Side-chain substitutions in a nanobody designed against an SH3 domain-containing protein

The target, an SH3 domain-containing protein from an unclassified Moorena, has the sequence MIRHFAPIALTLGILGFPLPISAANTPCYTVTRRSKITATPDGKIIGYVNKGGLYGQIAVARKHAHSSVTHVKLETNPNGWVVRGNLSKKSCPGTLTLGAQ

The starting nanobody, numbered sequentially along its chain, has the sequence EVQLLESGGGLVQPGGSLRLSCAASGRTSSIYAMGWFRQAPGKGREFVATINWNIGRAYYGDSVKGRFTISRDNSKNTAYLQMNSLRAEDTAVYYCAALAGLYFNFFSGKSYPYWGQGTQVTVSS

Here is the predicted structure of the unmutated complex.
């Protein structure tokens, strides 16, 4: 039951050998109205982001596995969670590349 | 106030490599991201790469993806652009830029208030 790799998302259980992670179609978001940035979904307010801009997705939150996204963690300043309803999804003009070069 | 100083440009043959450096000074604690843009003669400025200073996530323009790598050195407040497999179409003035605002488009030069002087990269036989 308690077999978690959640704290080490980048180490996918391969000791000393990182998995190759190719370029991915990471979504971006523009903000449709001034919004709170929170430390956790619906958590403590750590900042605000104005309408506009273009920010990369770090993570998404859902209530359960088959539900819609409720919040998106964004590369805002500071990085943090914004309610999905205040966001419009866009393709990033660039490609995120993680992992081994 | 952030000052940026690029170095590492020059003349290189097709298929060659160069590494650009961008050293930041001044109020560097305000930097959120560092990026590279380039401008070829007669063309508009093009997004090349950007790196989130705090978490190290990097984005690349489609024309350079797989060939260029952006990185940073926290101890030197310096970003690097490793350019491999260079082509004639990579010939441009390369500008380092720093993002320090709260509201931005990561991929737009308009969001970057601080710019280096530019360094020429020429890829020619």
């Amino acid at each position: 039951m308690i077999r978690h790799f959640a704290p080490i998302a980048l180490t996918l259980g391969i000791l000393g050998f990182p998995l190759p992670i190719s370029a991915a179609n990471t979504p971006c978001y523009t903000v449709t109205r001034r919004s709170k940035i929170t430390a956790t979904p619906d958590g403590k307010i750590i900042g605000y982001v104005n309408k506009g801009g273009l920010y990369g997705q770090i993570a998404v939150a859902r209530k359960h596995a088959h539900s819609s996204v409720t919040h998106v963690k964004l590369e805002t300043n500071p990085n943090g969670w914004v309610v999905r309803g205040n966001l419009s999804k866009k393709s990033c003009p660039g490609t995120l590349t993680l992992g081994a070069q | 106030e952030v000052q940026l100083l690029e170095s590492g440009g020059g003349l290189v043959q097709p298929g060659g490599s160069l590494r650009l450096s961008c050293a930041a000074s001044g109020r560097t604690s305000s930097i959120y991201a560092m990026g590279w843009f380039r401008q070829a003669p007669g063309k508009g400025r093009e997004f090349v790469a950007t790196i989130n200073w705090n978490i190290g996530r990097a984005y690349y323009g489609d024309s350079v993806k797989g060939r260029f790598t952006i990185s940073r050195d926290n101890s030197k407040n310096t970003a690097y652009l490793q350019m491999n497999s260079l082509r004639a179409e990579d010939t441009a003035v390369y500008y380092c830029a720093a993002l320090a605002g709260l509201y931005f488009n990561f991929f737009s030069g308009k969001s970057y208030p601080y710019w280096g002087q530019g360094t020429q990269v020429t890829v020619s036989s």

The site comprises target strand residues, including Ile37, Ile46 to Val49 and Gly52 to Gly56, and loops bearing Glu75 to Asn79 and Cys92 to Gly94. All structures and binding effects here are a model's plausible estimates, not measurements. Each variant is compared with the template, the best design up to that point.

After Y103F in CDR3, the binder is predicted to hold the target more loosely than the template does. Tyr103 rests on target Val49 and Asn50, whereas phenylalanine, lacking the hydroxyl, reaches a largely nonpolar patch that includes Ile37, Ile46 and Pro78. The pose shifts, however, and binder Tyr32 and Ala58 lose hydrogen bonds, which may outweigh the gain.

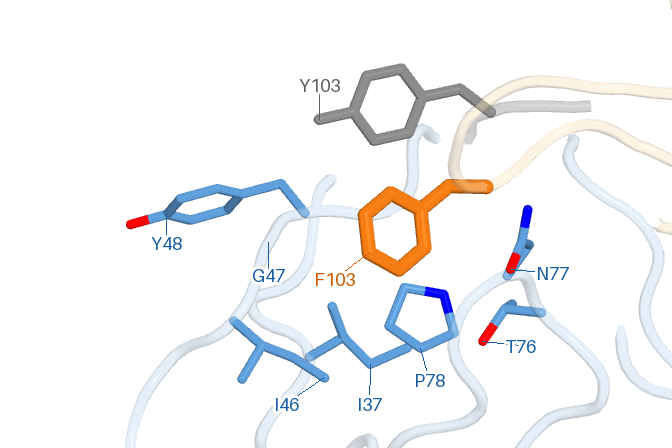
Y103F near target Ile37, Ile46 and Pro78, the old binder overlaid on the new pose, with the old side chain gray, the new orange and target residues blue. Dashes in these pictures mark polar contacts in a single prediction; the description keeps to bonds found in a majority of the models.

When N105D is applied in CDR3, contact with the target should weaken sharply. Asn105 lies against target Leu54, and the variant has no reliable pose. A charge beside this hydrophobic residue may be costly in the starting arrangement.

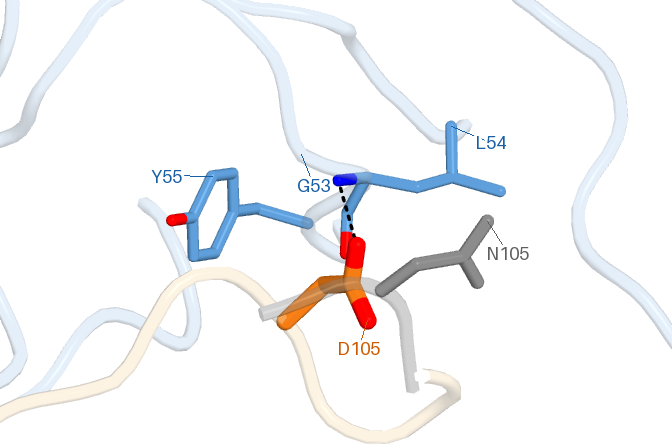
N105D beside target Gly53, Leu54 and Tyr55.

Predicted binding by the I55V, Y103F variant trails far behind that of the template. Binder Ile55 in CDR2 only grazes target Ile58, Glu75 and Asn79, so its contacts hardly explain why shortening it, alongside Y103F, leaves no dependable pose.

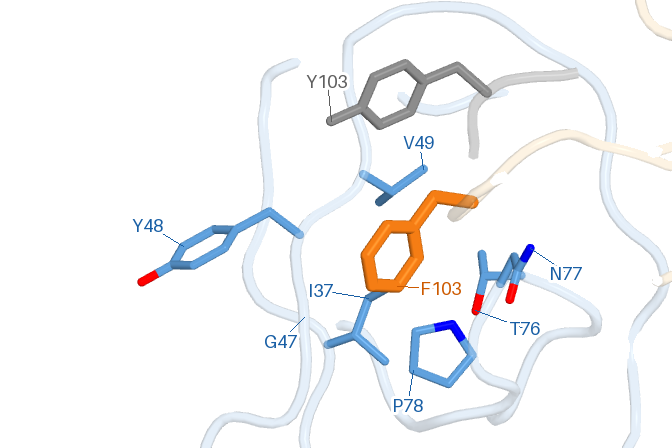
Y103F near target Ile37, Val49 and Asn77, with the variant overlaid on the earlier pose.

Relative to the template, N52P in CDR2 greatly weakens the modelled association. Asn52 hydrogen-bonds to target Glu75. Proline has no donor and constrains the backbone, either of which could explain why the binder cannot be placed with confidence.

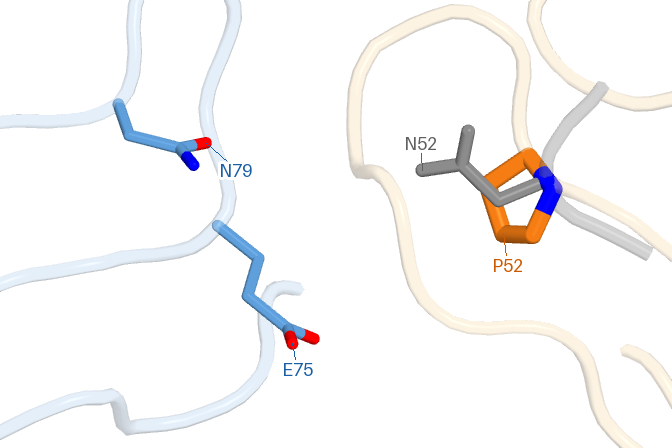
N52P near target Glu75 and Asn79.

The computed affinity of the Y32S, A58T, L102Y, F104W variant is much lower than the template's. It removes the CDR1 ring lying on target Thr76 and Asn77, branches a CDR2 residue whose backbone bonds to Thr97, and enlarges CDR3 residues touching Asn77 and Tyr55. No clear pose emerges, and no single substitution can be blamed.

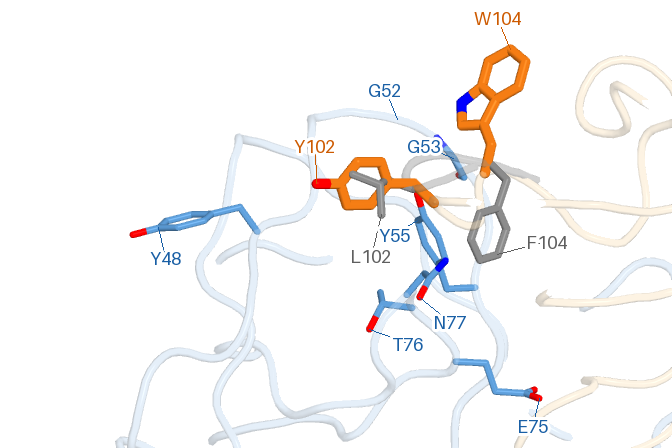
F104W and L102Y near target Tyr55, Thr76 and Asn77, with the variant overlaid on the earlier pose.

After I55H and F107I, the binder is expected to hold on far more loosely. Phe107 in CDR3 covers target Cys28, Leu54 and Cys92 to Gly94, a surface that isoleucine may fill poorly. The pose becomes uncertain, although the histidine could also contribute.

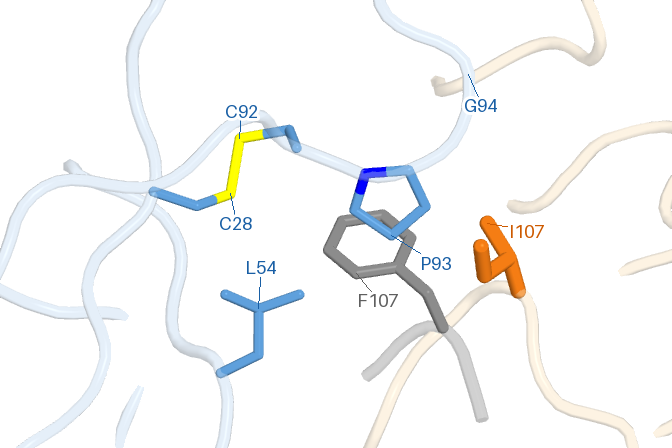
F107I near target Cys28, Leu54 and Pro93.

With Y32H, L102F, Y103F and F104W together, contact should weaken. In a shifted pose, His32 keeps a hydrogen bond to target Thr76 but loses those to Glu75 and Asn79, and Phe102 leaves Asn77. Phe103 takes over the packing on target Tyr55, Thr76 and Asn77, while Trp104 moves to Asn50 and Gly52. The larger rings seem to rearrange the loop without improving its fit.

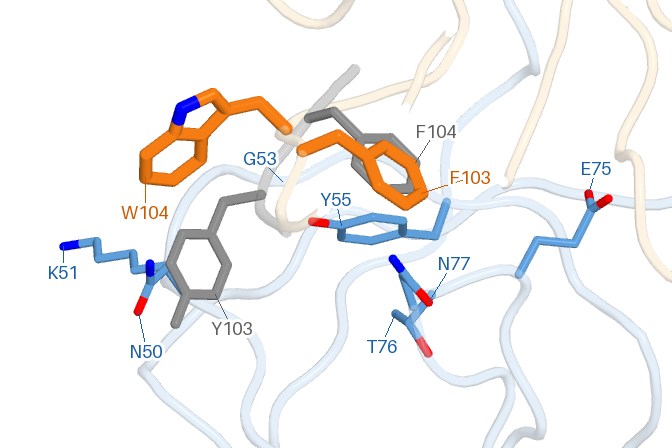
F104W and Y103F near target Asn50, Tyr55 and Asn77.

Predicted binding by the Y32F, F104S, N105D, G109A variant surpasses that of the template, which it replaces. Phe32 gives up the tyrosine's hydrogen bonds but still packs on target Thr76 and Asn77. Ser104 bonds through its backbone to target Thr76, Asp105 bonds to the backbone of Leu54, and position 109 still makes no lasting contact.

The pose shifts, bringing binder Phe47 onto target Pro93 and binder Tyr103 onto Ile37 and Pro78. Removing the ring at 104 may let CDR3 settle differently and accommodate the aspartate that is unfavorable alone, but no substitution can be credited individually.

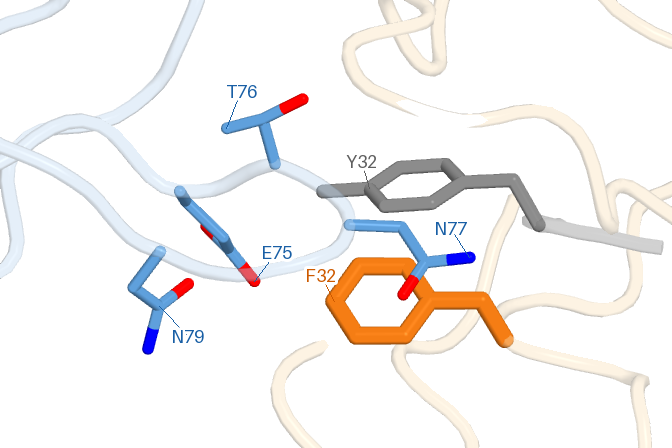
Y32F near target Glu75, Thr76, Asn77 and Asn79.

Relative to this new template, Y103N weakens the predicted association. Asparagine hydrogen-bonds to the backbone of target Tyr48 and Asn77 but abandons Ile37, Gly47 and Pro78. The pose moves, and binder Ala100 and Leu102 lose Asn77. Polar bonds apparently cannot replace a ring on this patch.

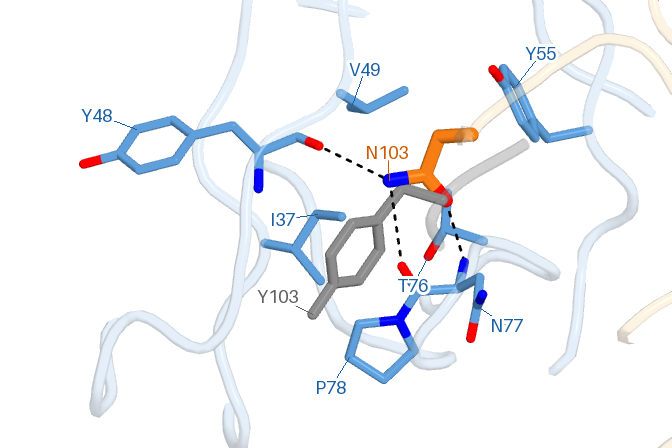
Y103N near target Ile37, Tyr48, Asn77 and Pro78.

The F106S, F107H variant has a much lower computed affinity than the template, and no trustworthy pose. Phe106 packs on target Glu75, and Phe107 on Cys28, Leu54 and Pro93. Both replacements are smaller and more polar, so lost hydrophobic packing is a likely cause.

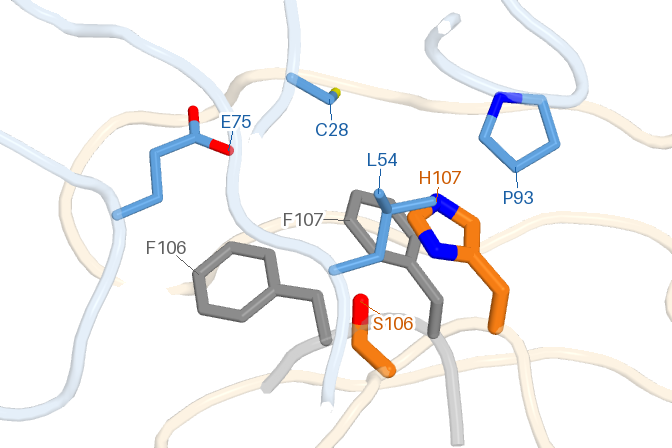
F107H and F106S near target Cys28, Leu54, Glu75 and Pro93.

After A100T in CDR3, the binder is predicted to hold on more tightly, and this variant becomes the template. Threonine keeps alanine's backbone hydrogen bond to target Asn77, while binder Tyr103 gains packing on target Ile46. The branched side chain may steady the loop, since it adds no contact of its own.

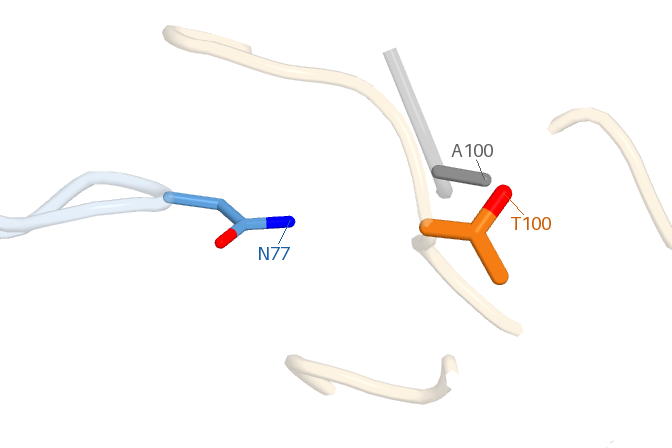
A100T beside target Asn77.

When A58R is applied, contact with the target should persist essentially unchanged, and the template is retained. Neither alanine nor arginine at this CDR2 position touches the target consistently in the current pose, so the added charge presumably has little to act on.

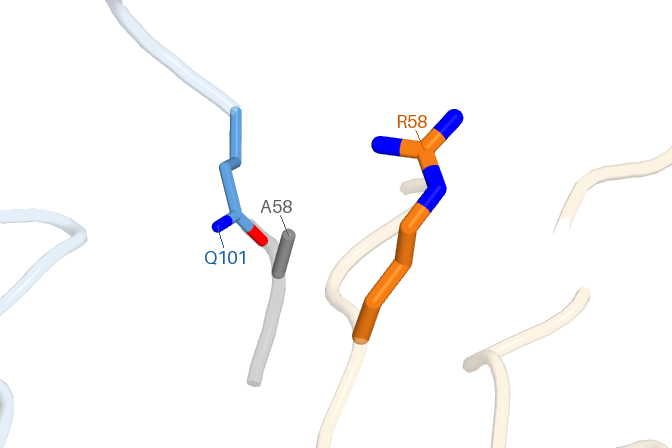
A58R with target Gln101.

Modelled binding by the N52H, L102Q variant falls far short of the template's, with no convincing pose. Histidine may be unable to reproduce the bond from Asn52 to target Glu75, and glutamine makes the side chain resting on Asn77 polar. The two effects cannot be separated.

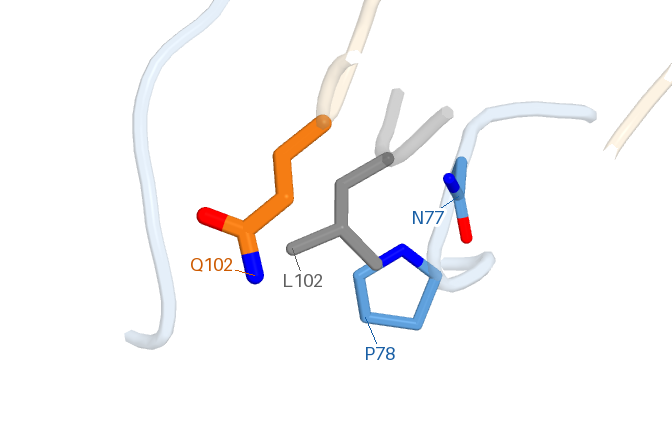
L102Q near target Asn77 and Pro78.

Relative to the template, R57F in CDR2 severely weakens the predicted association. Arg57 forms a salt bridge with target Glu75 and a hydrogen bond to the backbone of Gln57. Phenylalanine can supply neither, which probably accounts for the lack of a settled pose.

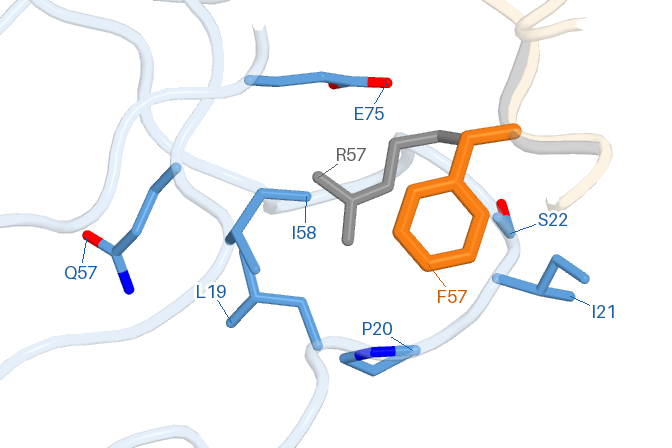
R57F near target Gln57, Ile58 and Glu75, with the variant overlaid on the earlier pose.

The expected affinity of the F107S variant is far below the template's, and its pose is unresolved. Serine is too small and polar to cover target Cys28, Leu54 and Pro93. This isolated substitution suggests that losing the phenylalanine also harms the earlier variants carrying F107I and F107H.

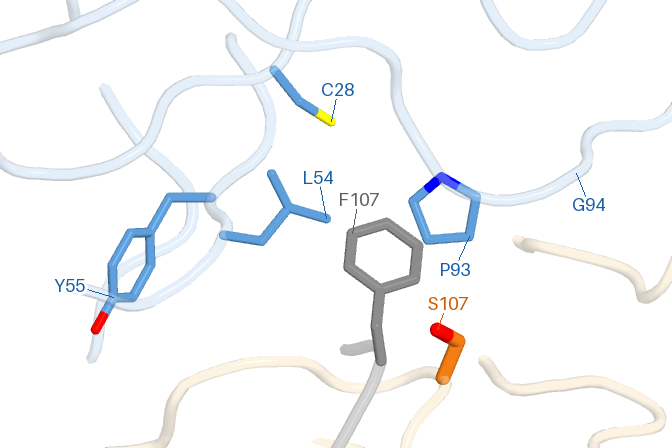
F107S near target Cys28, Leu54 and Pro93.

After Y103F and F106M, the binder is predicted to grip more tightly than the template, and both substitutions are kept. Phe103 loses the hydroxyl's bond to the backbone of target Ile46 but retains the ring packing and its own backbone bonds. Flexible Met106 still lies on target Glu75, while binder Phe32 gains contact with Glu75 and binder Phe107 with Tyr55. Y103F may be acceptable now because the ring already occupies this patch, although the gain could belong to methionine.

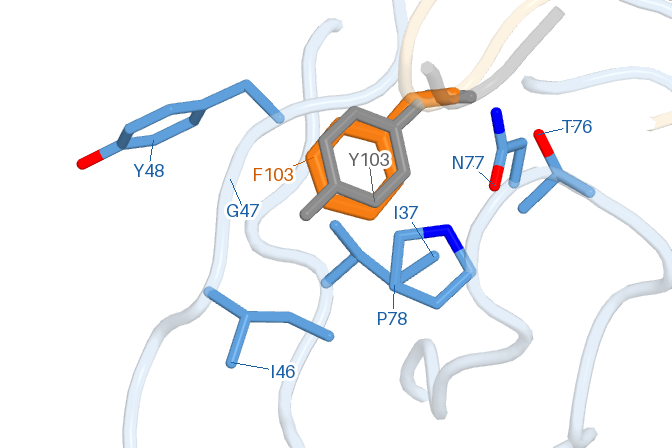
Y103F near target Ile37, Ile46, Asn77 and Pro78.

The best design overall thus carries Y32F, A100T, Y103F, F104S, N105D, F106M and G109A. It has a confidently modelled interface and is predicted to bind far better than the starting nanobody.

Its sequence is EVQLLESGGGLVQPGGSLRLSCAASGRTSSIFAMGWFRQAPGKGREFVATINWNIGRAYYGDSVKGRFTISRDNSKNTAYLQMNSLRAEDTAVYYCAALTGLFSDMFSAKSYPYWGQGTQVTVSS

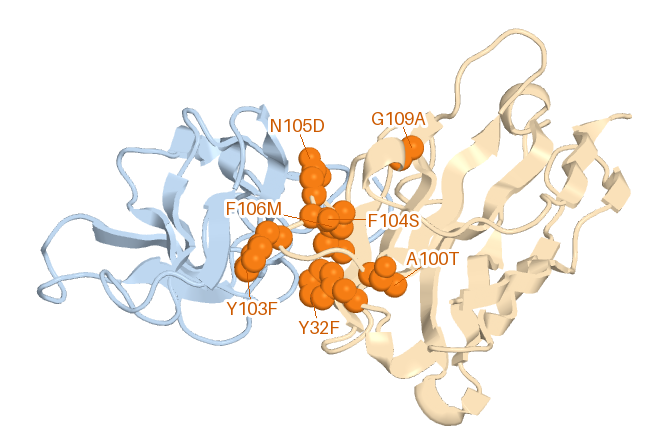
The final complex, with the target pale blue, the binder pale orange and side chains that differ from the start as orange spheres.

The predictions favor a binder that covers two nonpolar patches with aromatic rings: Phe107 on target Cys28, Leu54 and Pro93, and a ring at 103 on Ile37, Ile46 and Pro78. They also favor surrounding target Glu75 with hydrogen-bond donors and a positive charge, supplied by binder Asn52, Tyr59 and Arg57. Target Thr76 and Asn77 are held by backbone bonds from CDR3, where threonine is preferred to alanine at 100, and by packing from binder Phe32 and Leu102.

Small or polar residues at binder positions 103 and 107, replacement of Asn52 or Arg57, and combinations that enlarge 102 and 104 are all disfavored. Serine at 104, aspartate at 105, phenylalanine at 103 and methionine at 106 are supported only in combination, so their predicted value may not transfer to a different pose.